The target is a flavoprotein.

Target sequence: MTDPRVLHLVVCAAPPALQIGELVELLKQDGWTVCVIATPTAARWLDQAALTEQTGYPVRSEWRLPGEPDVHPRADAVMVAPATFNTINKWALGISDNLALGILNETIGAGLPIVAFPYAKDALASHPAYGTHLQRLRVAGVNIAAGAPWSLQRRGDTYSWRNVADALNQQRPAWRGASQRS

Starting binder sequence: NPYKRMLGIMKEMLEIAKKLGGESNPEAIKQIEELIDEHEKLLKEYEEAGDDEEKRKELEKKLMDAFEQVVDIMEDYFIIEEDDYDKFLKAAQ

Here is the predicted structure of the unmutated complex.
Amino acid sequence: MTDPRVLHLVVCAAPPALQIGELVELLKQDGWTVCVIATPTAARWLDQAALTEQTGYPVRSEWRLPGEPDVHPRADAVMVAPATFNTINKWALGISDNLALGILNETIGAGLPIVAFPYAKDALASHPAYGTHLQRLRVAGVNIAAGAPWSLQRRGDTYSWRNVADALNQQRPAWRGASQRS
Amino acid sequence: NPYKRMLGIMKEMLEIAKKLGGESNPEAIKQIEELIDEHEKLLKEYEEAGDDEEKRKELEKKLMDAFEQVVDIMEDYFIIEEDDYDKFLKAAQ
Repeated sequence: MTDPRVLHLVVCAAPPALQIGELVELLKQDGWTVCVIATPTAARWLDQAALTEQTGYPVRSEWRLPGEPDVHPRADAVMVAPATFNTINKWALGISDNLALGILNETIGAGLPIVAFPYAKDALASHPAYGTHLQRLRVAGVNIAAGAPWSLQRRGDTYSWRNVADALNQQRPAWRGASQRS
Repeated sequence: NPYKRMLGIMKEMLEIAKKLGGESNPEAIKQIEELIDEHEKLLKEYEEAGDDEEKRKELEKKLMDAFEQVVDIMEDYFIIEEDDYDKFLKAAQ
């Protein structure tokens, strides 16, 4: 009966990642327990100690070894913010060559609510494969935050972390008829 | 302070760019160097702004913009895959 409680926040290496603490704070105010997963490059960019203090959980960026405990509670929803051009393309193709992509791909199969905040410069966002991949993810049930390519929003506007966080309130299951979480 | 962390990342990117293709793209290297200098000046202004919220927000925008421009130059002239960033940093050492 209560709202989902645990959010896995996947962070990729685009400039908004350096301000991710603002988004984490808004999500906490909305009642989420936030656990951060970072791509390898984002893990290097982020102040992991500060995020660990802010969230209460370590930042993850690598697969667990066999027998290692899961330090994150099970997710009720997933957000990827920011999502790079590279991550969007790989995700749409089902490539799982790092932890972040593995989580994103598994989340679609599990039918959990998913929000994505794509962030790509105009030249990359105009690539025809990118638009096709965004549409593929939308058909799979991913809520693409703000509804338009991020690059168009930057051409006179700043992005809004409030709008990104609010997208979770509008989320539907990512996968119709998805199995129970495992 | 995320803007101080941004400056460190920009300097790392400059070192990668110099190692991987700086002689082939000297104007790109010069542009990155100028953006780092601009970011340093803006960071000083930001740290000195005190309670002036309007000034701080204006400077945050400029700091982020300089960082974004360096990232843009790296993407345009120096191919770095998300998973390979640490590998290139080690090679630049």

Every structure and outcome described here is a computed prediction, and none is an experimental measurement.

We begin with the Ile9Ser mutant, which is predicted to bind far worse than the starting design, our baseline. Ile9, in helix 1 of the minibinder, rests against the target's Leu18 and Trp45. With serine there, the binder cannot be placed on the target with any confidence. A small polar side chain is probably a poor partner for this hydrophobic patch, and the baseline keeps Ile9.

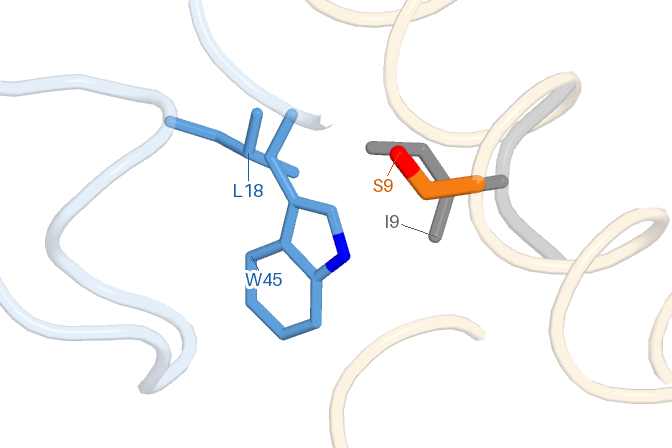
Ile9Ser, with the old side chain in gray, the new one in orange, and the target's Leu18 and Trp45 in blue. Each close-up shows one of several predicted models, with close polar atoms joined by dashes; the text counts only contacts that most of the models share.

Glu68His, in helix 3, is worth a look because it impairs predicted binding. Like glutamate, histidine touches the target's Pro15 and hydrogen-bonds to its Tyr119, and binder Tyr85 even gains contact with target Trp45. The contacts do not explain the loss, although the missing negative charge may matter. Glu68 stays.

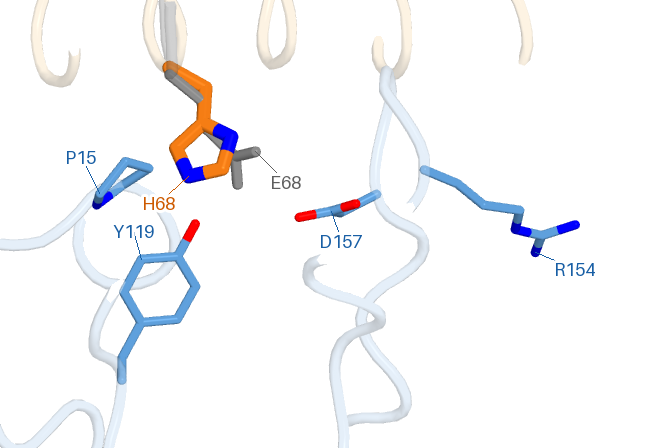
Glu68His beside the target's Pro15, Tyr119, Arg154 and Asp157.

The mutant assessed next is Glu68Trp, and its predicted binding is far weaker than the baseline's. Where glutamate meets the target's Pro15 and Tyr119, tryptophan leaves no reliable bound arrangement to inspect. Taken with histidine, this suggests that the site prefers a flexible acid to an aromatic ring. The substitution is dropped.

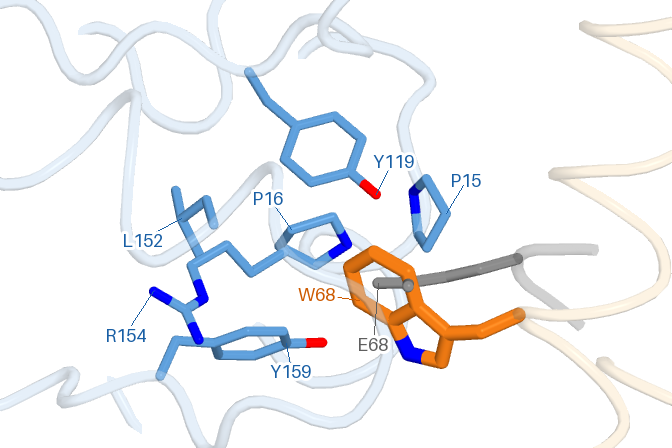
Glu68Trp among target residues including Pro15, Pro16, Tyr119 and Arg154.

So here's the deal with Asp72Leu, also in helix 3: it is expected to bind about as well as the baseline. Aspartate only grazes the target's Lys121, whereas leucine lies against it, and binder Glu82 gains contact with target Cys12. However, binder Glu75 loses its salt bridge to that lysine, and binder Tyr3 and Glu68 lose their hydrogen bonds to target Gln19 and Tyr119. Gains and losses may cancel, and Asp72 is retained.

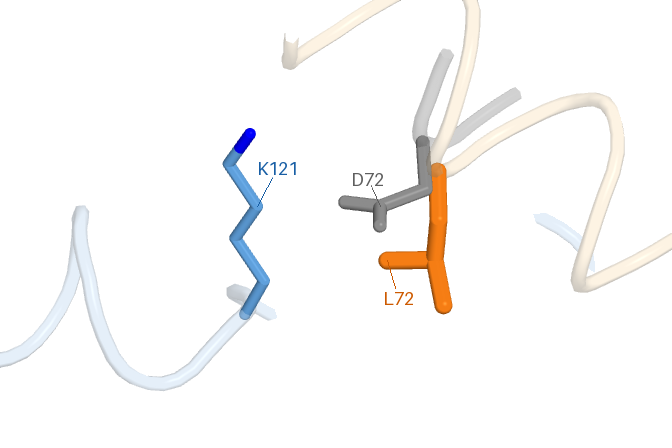
Asp72Leu next to the target's Lys121.

Glu82Pro, in helix 4, deserves attention because it improves predicted binding. Glutamate hydrogen-bonds to the target's Thr84, Thr87 and Ala13 backbone. Proline gives these bonds up and settles against target Ala13 and Trp45, while keeping the backbone hydrogen bond to target Thr41. Its rigid, nonpolar ring plausibly suits both that surface and the start of a helix.

Contacts shift elsewhere too. Binder Lys61 and Met64 reach target Gly156 and Arg154, while binder Tyr3, Met13 and Met64 let go of target Gln19, Trp45 and Pro15, respectively. This mutant becomes the baseline.

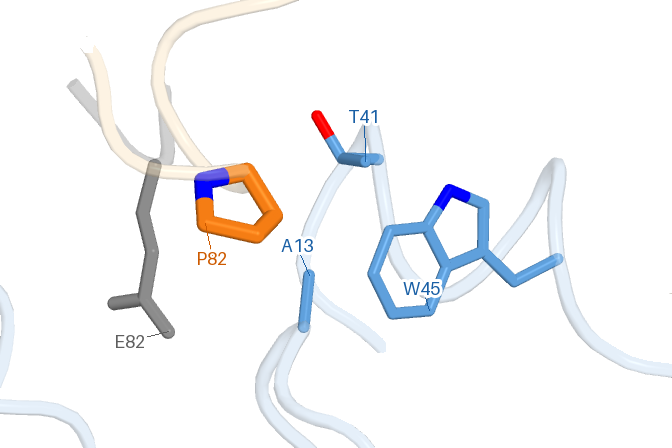
Glu82Pro with the target's Ala13, Thr41 and Trp45, the old binder laid onto the new pose.

With Glu60Tyr, in helix 3, the story is that modelled binding stays about the same. In the new baseline, Glu60 sits close to the target's Asp157, a like charge. Tyrosine removes that pairing, still touches the aspartate, and hydrogen-bonds to target Gln19. Binder Ile9 loses contact with target Leu18, however, which may offset the local benefit. The baseline is unchanged.

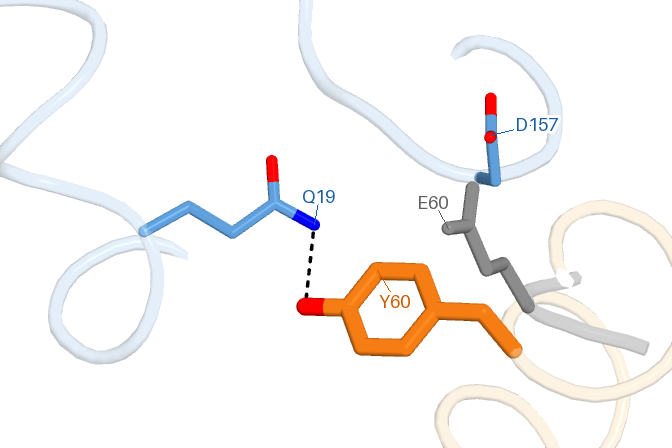
Glu60Tyr with the target's Gln19 and Asp157.

Asp83Glu, in helix 4, merits a look because it strengthens predicted binding. In the Pro82 baseline, Asp83 hydrogen-bonds to the target's Thr39, Thr84 and Ala13 backbone, taking over much of the former role of binder Glu82. Glutamate keeps those bonds and also fits against target Thr84 and Asn86, so its extra methylene probably helps it fill this polar site.

Farther away, binder Tyr3 regains target Gln19, binder Glu75 bridges to target Lys121, and binder Glu68 meets target Arg155. Binder Glu60 no longer sits close to target Asp157, although the contacts with target Gly156 and Arg154 that came with Pro82 are lost. Glu83 is carried forward.

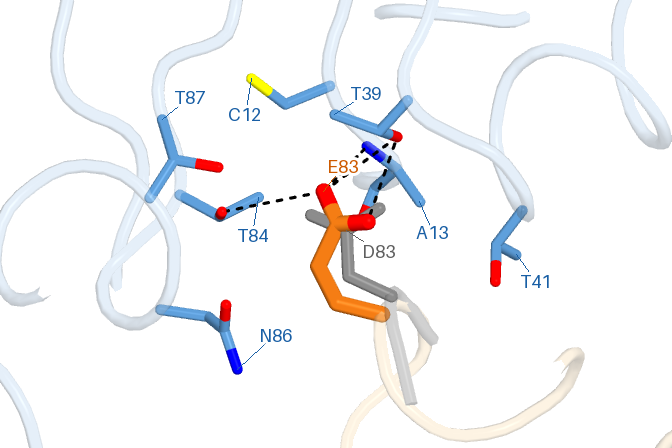
Asp83Glu among target residues including Ala13, Thr39, Thr84 and Asn86.

Now we assess Asp65Tyr together with Tyr85His, and predicted binding is on par with the baseline. In helix 3, Asp65 hydrogen-bonds to the backbone of target Gly156, whereas tyrosine finds no lasting partner. In helix 4, Tyr85 leans on target Thr41 and Trp45, which histidine only brushes. Neither original contact appears essential, though the substitutions are not tested separately. Neither is kept.

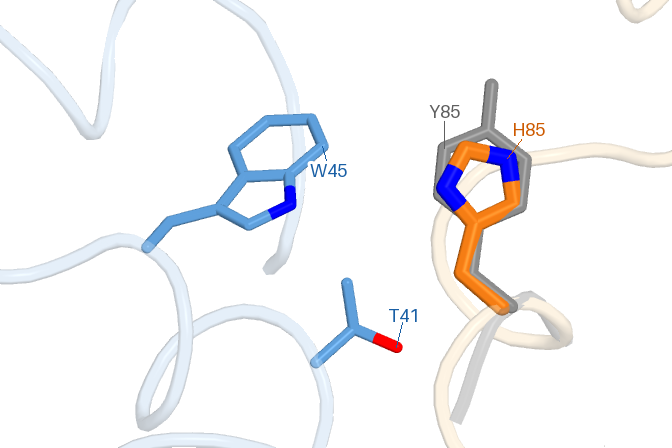
Tyr85His near the target's Thr41 and Trp45.

Here's the deal with Phe67Leu plus Glu75Gln, both in helix 3: the pair is predicted to bind worse. Phe67 spans the target's Pro15, Leu18 and Trp45, but leucine reaches only Pro15. Gln75 still touches target Lys121 but lacks the charge for a salt bridge. Binder Glu83 also loses target Thr84, and binder Glu68 loses target Arg155. Either substitution could be responsible, and both are discarded.

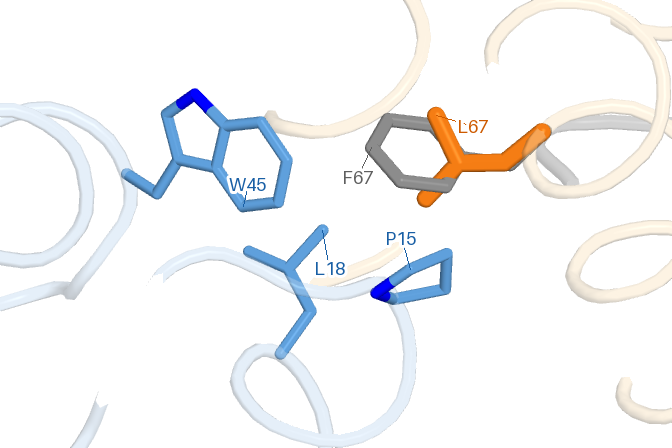
Phe67Leu with the target's Pro15, Leu18 and Trp45.

Phe67Ile on its own is instructive because it weakens computed binding. Isoleucine holds on to target Leu18 but misses Pro15 and Trp45. Despite some new contacts elsewhere, the salt bridge from binder Arg5 to target Asp47 disappears, as does the hydrogen bond from binder Glu83 to target Thr84. Both aliphatic replacements cover only part of the patch, which suggests that the breadth of the phenyl ring matters. Phe67 remains.

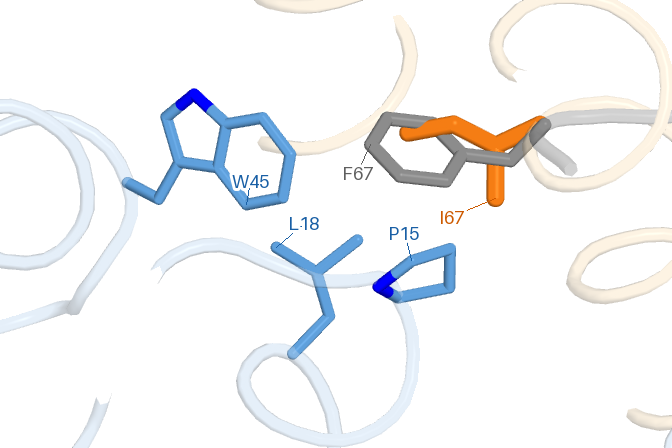
Phe67Ile with the target's Pro15, Leu18 and Trp45.

It is Met6Ile, in helix 1, that we assess here, and its expected binding roughly matches the baseline's. Either hydrophobic side chain sits against target Leu18, so the two seem interchangeable for this purpose. Binder Glu81 gains contact with target Asn86, while binder Glu75 loses its salt bridge to target Lys121. The baseline stays as it is.

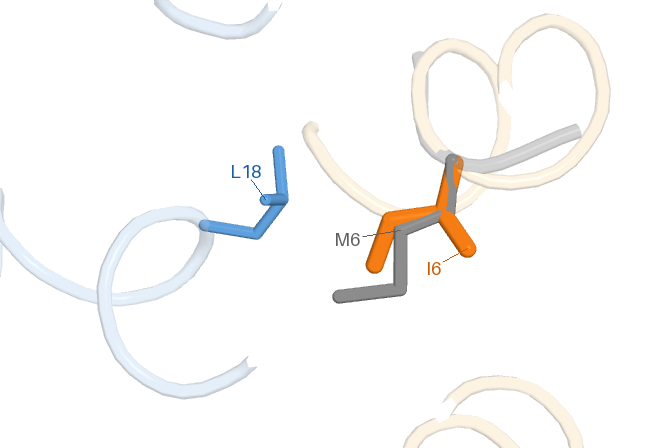
Met6Ile beside the target's Leu18.

Combine Met6Ile with Lys87Trp, and the mutant is predicted to bind better. Ile6 again takes methionine's place against target Leu18. In helix 4, Lys87 lies near the target's Lys90, and tryptophan removes this pairing of positive charges without making a stable contact of its own. Binder Glu81 and Leu89 also pick up target Asn86 and Arg44, respectively.

Since Met6Ile alone makes little difference, the gain points to Lys87Trp, at least alongside Ile6. Relief of charge repulsion is a reasonable explanation. Both substitutions enter the baseline.

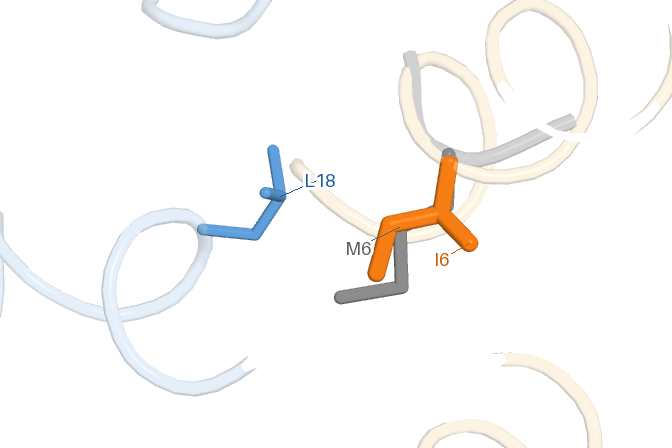
Met6Ile in the double mutant, beside the target's Leu18.

Glu68Phe with Asp86Leu is worth examining because it severely impairs predicted binding. Phe68 keeps target Pro15 but loses glutamate's hydrogen bond to target Tyr119 and its contact with target Arg155. In helix 4, Leu86 still touches target Pro40 and Arg44, but lacks aspartate's salt bridge to that arginine and its backbone hydrogen bond to target Thr41. Nonpolar contact apparently cannot replace these polar interactions, though we cannot divide the blame. Both acids stay.

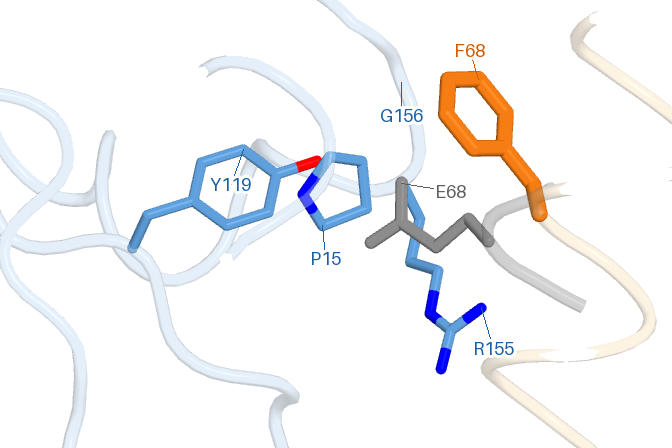
Glu68Phe with the target's Pro15, Tyr119, Arg155 and Gly156.

For the mutant pairing Glu68Trp with Leu89Asp, modelled binding is far weaker than the baseline's. Trp68 lies against target Pro15, Pro16, Tyr119 and Arg154, but without glutamate's hydrogen bond to the tyrosine. In helix 4, Asp89 loses leucine's contact with target Arg44 and forms no salt bridge in its place. The earlier Glu68Trp result makes tryptophan a likely cause, without clearing Leu89Asp. Neither is adopted.

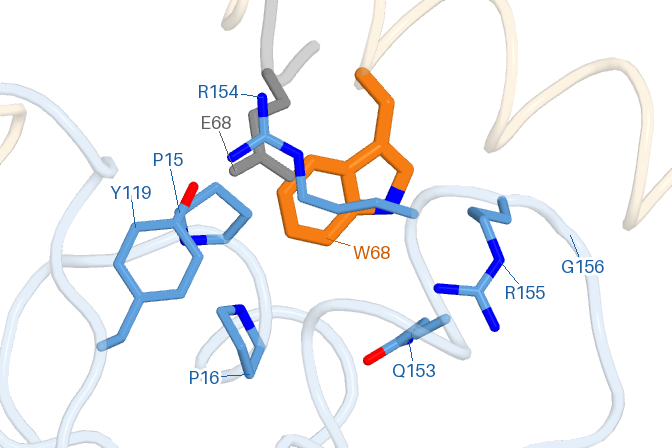
Glu68Trp among target residues including Pro15, Pro16, Tyr119, Arg154 and Arg155.

So here's the deal with Tyr3Thr plus Arg5Ile, both in helix 1: predicted binding is far worse. Threonine loses tyrosine's hydrogen bond to target Gln19. Arg5 runs along target Leu18 and Leu46 and forms a salt bridge with target Asp47, whereas isoleucine merely skims the target's Trp45 and Asp47. Binder Ile9 also slips off target Leu18. The shorter side chains probably lack the necessary reach and polar chemistry, but their effects cannot be separated. The baseline stands.

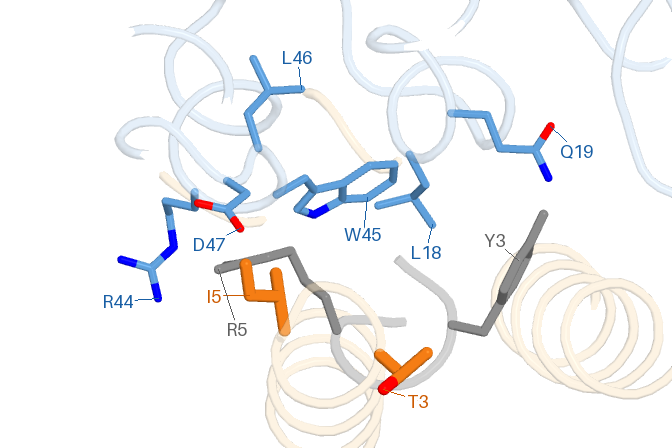
Arg5Ile and Tyr3Thr with target residues including Leu18, Gln19, Trp45 and Asp47.

Pro82Met deserves a look because it sharply reduces predicted binding. Methionine preserves the backbone hydrogen bond to target Thr41 and the contact with target Trp45, but loses target Ala13. Although some contacts appear elsewhere, the salt bridges from binder Arg5 to target Asp47 and from binder Glu75 and Asp76 to target Lys121 vanish. Proline outperforms both glutamate and methionine, so its compact, rigid shape probably matters more than hydrophobicity alone. Pro82 is retained.

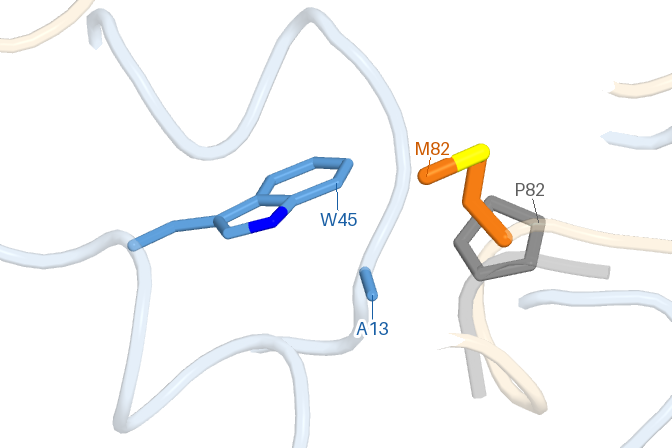
Pro82Met with the target's Ala13 and Trp45.

The mutant assessed here is Asp84Glu, in helix 4, and its computed binding is on par with the baseline. Aspartate makes only glancing contact with target Thr41 and Asn86, and glutamate only with Thr41. Unlike at binder position 83, the extra length seems to have no site to fill. Asp84 stays.

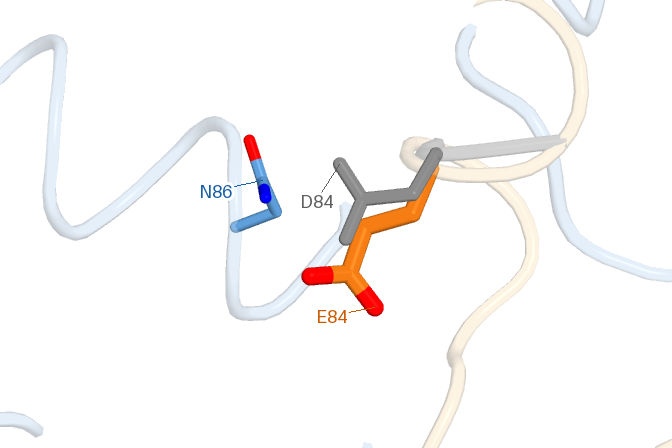
Asp84Glu near the target's Asn86.

The best design overall carries Met6Ile, Glu82Pro, Asp83Glu and Lys87Trp. It is predicted to bind far better than the starting design, and its interface is modelled with confidence.

Final binder sequence: NPYKRILGIMKEMLEIAKKLGGESNPEAIKQIEELIDEHEKLLKEYEEAGDDEEKRKELEKKLMDAFEQVVDIMEDYFIIEPEDYDWFLKAAQ

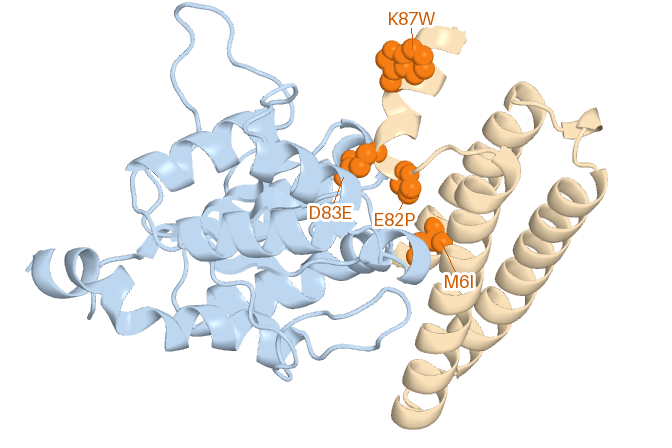
The final complex, with the target in pale blue, the binder in pale orange, and side chains that differ from the start as orange spheres.

What does this target want from a binder? The predictions favor hydrophobic cover over the target's Pro15, Leu18 and Trp45. The binder supplies it with a broad aromatic ring at position 67, isoleucine at 9, and either methionine or isoleucine at 6. In helix 4, they favor proline at 82 against target Ala13 and Trp45, followed by glutamate at 83 reaching the polar site formed by target Thr39, Thr84 and Asn86.

Around this core, the favored designs keep matched polar partners. The clearest case is binder Glu68, which hydrogen-bonds to target Tyr119. Binder Arg5 pairs with target Asp47, binder Tyr3 with target Gln19, binder Asp86 with target Arg44, and binder Glu75 with target Lys121, although these positions are tested only in double mutants. The predictions also favor replacing the positive charge at binder position 87, near target Lys90. Binder positions 60, 65, 72, 84 and 85 tolerate the substitutions tried, without benefit.

The changes to avoid, according to the predictions, are a small polar residue at binder position 9, smaller aliphatic residues at 67, aromatic rings at 68, a long flexible side chain at 82, and shortening the side chains at 3 and 5 together.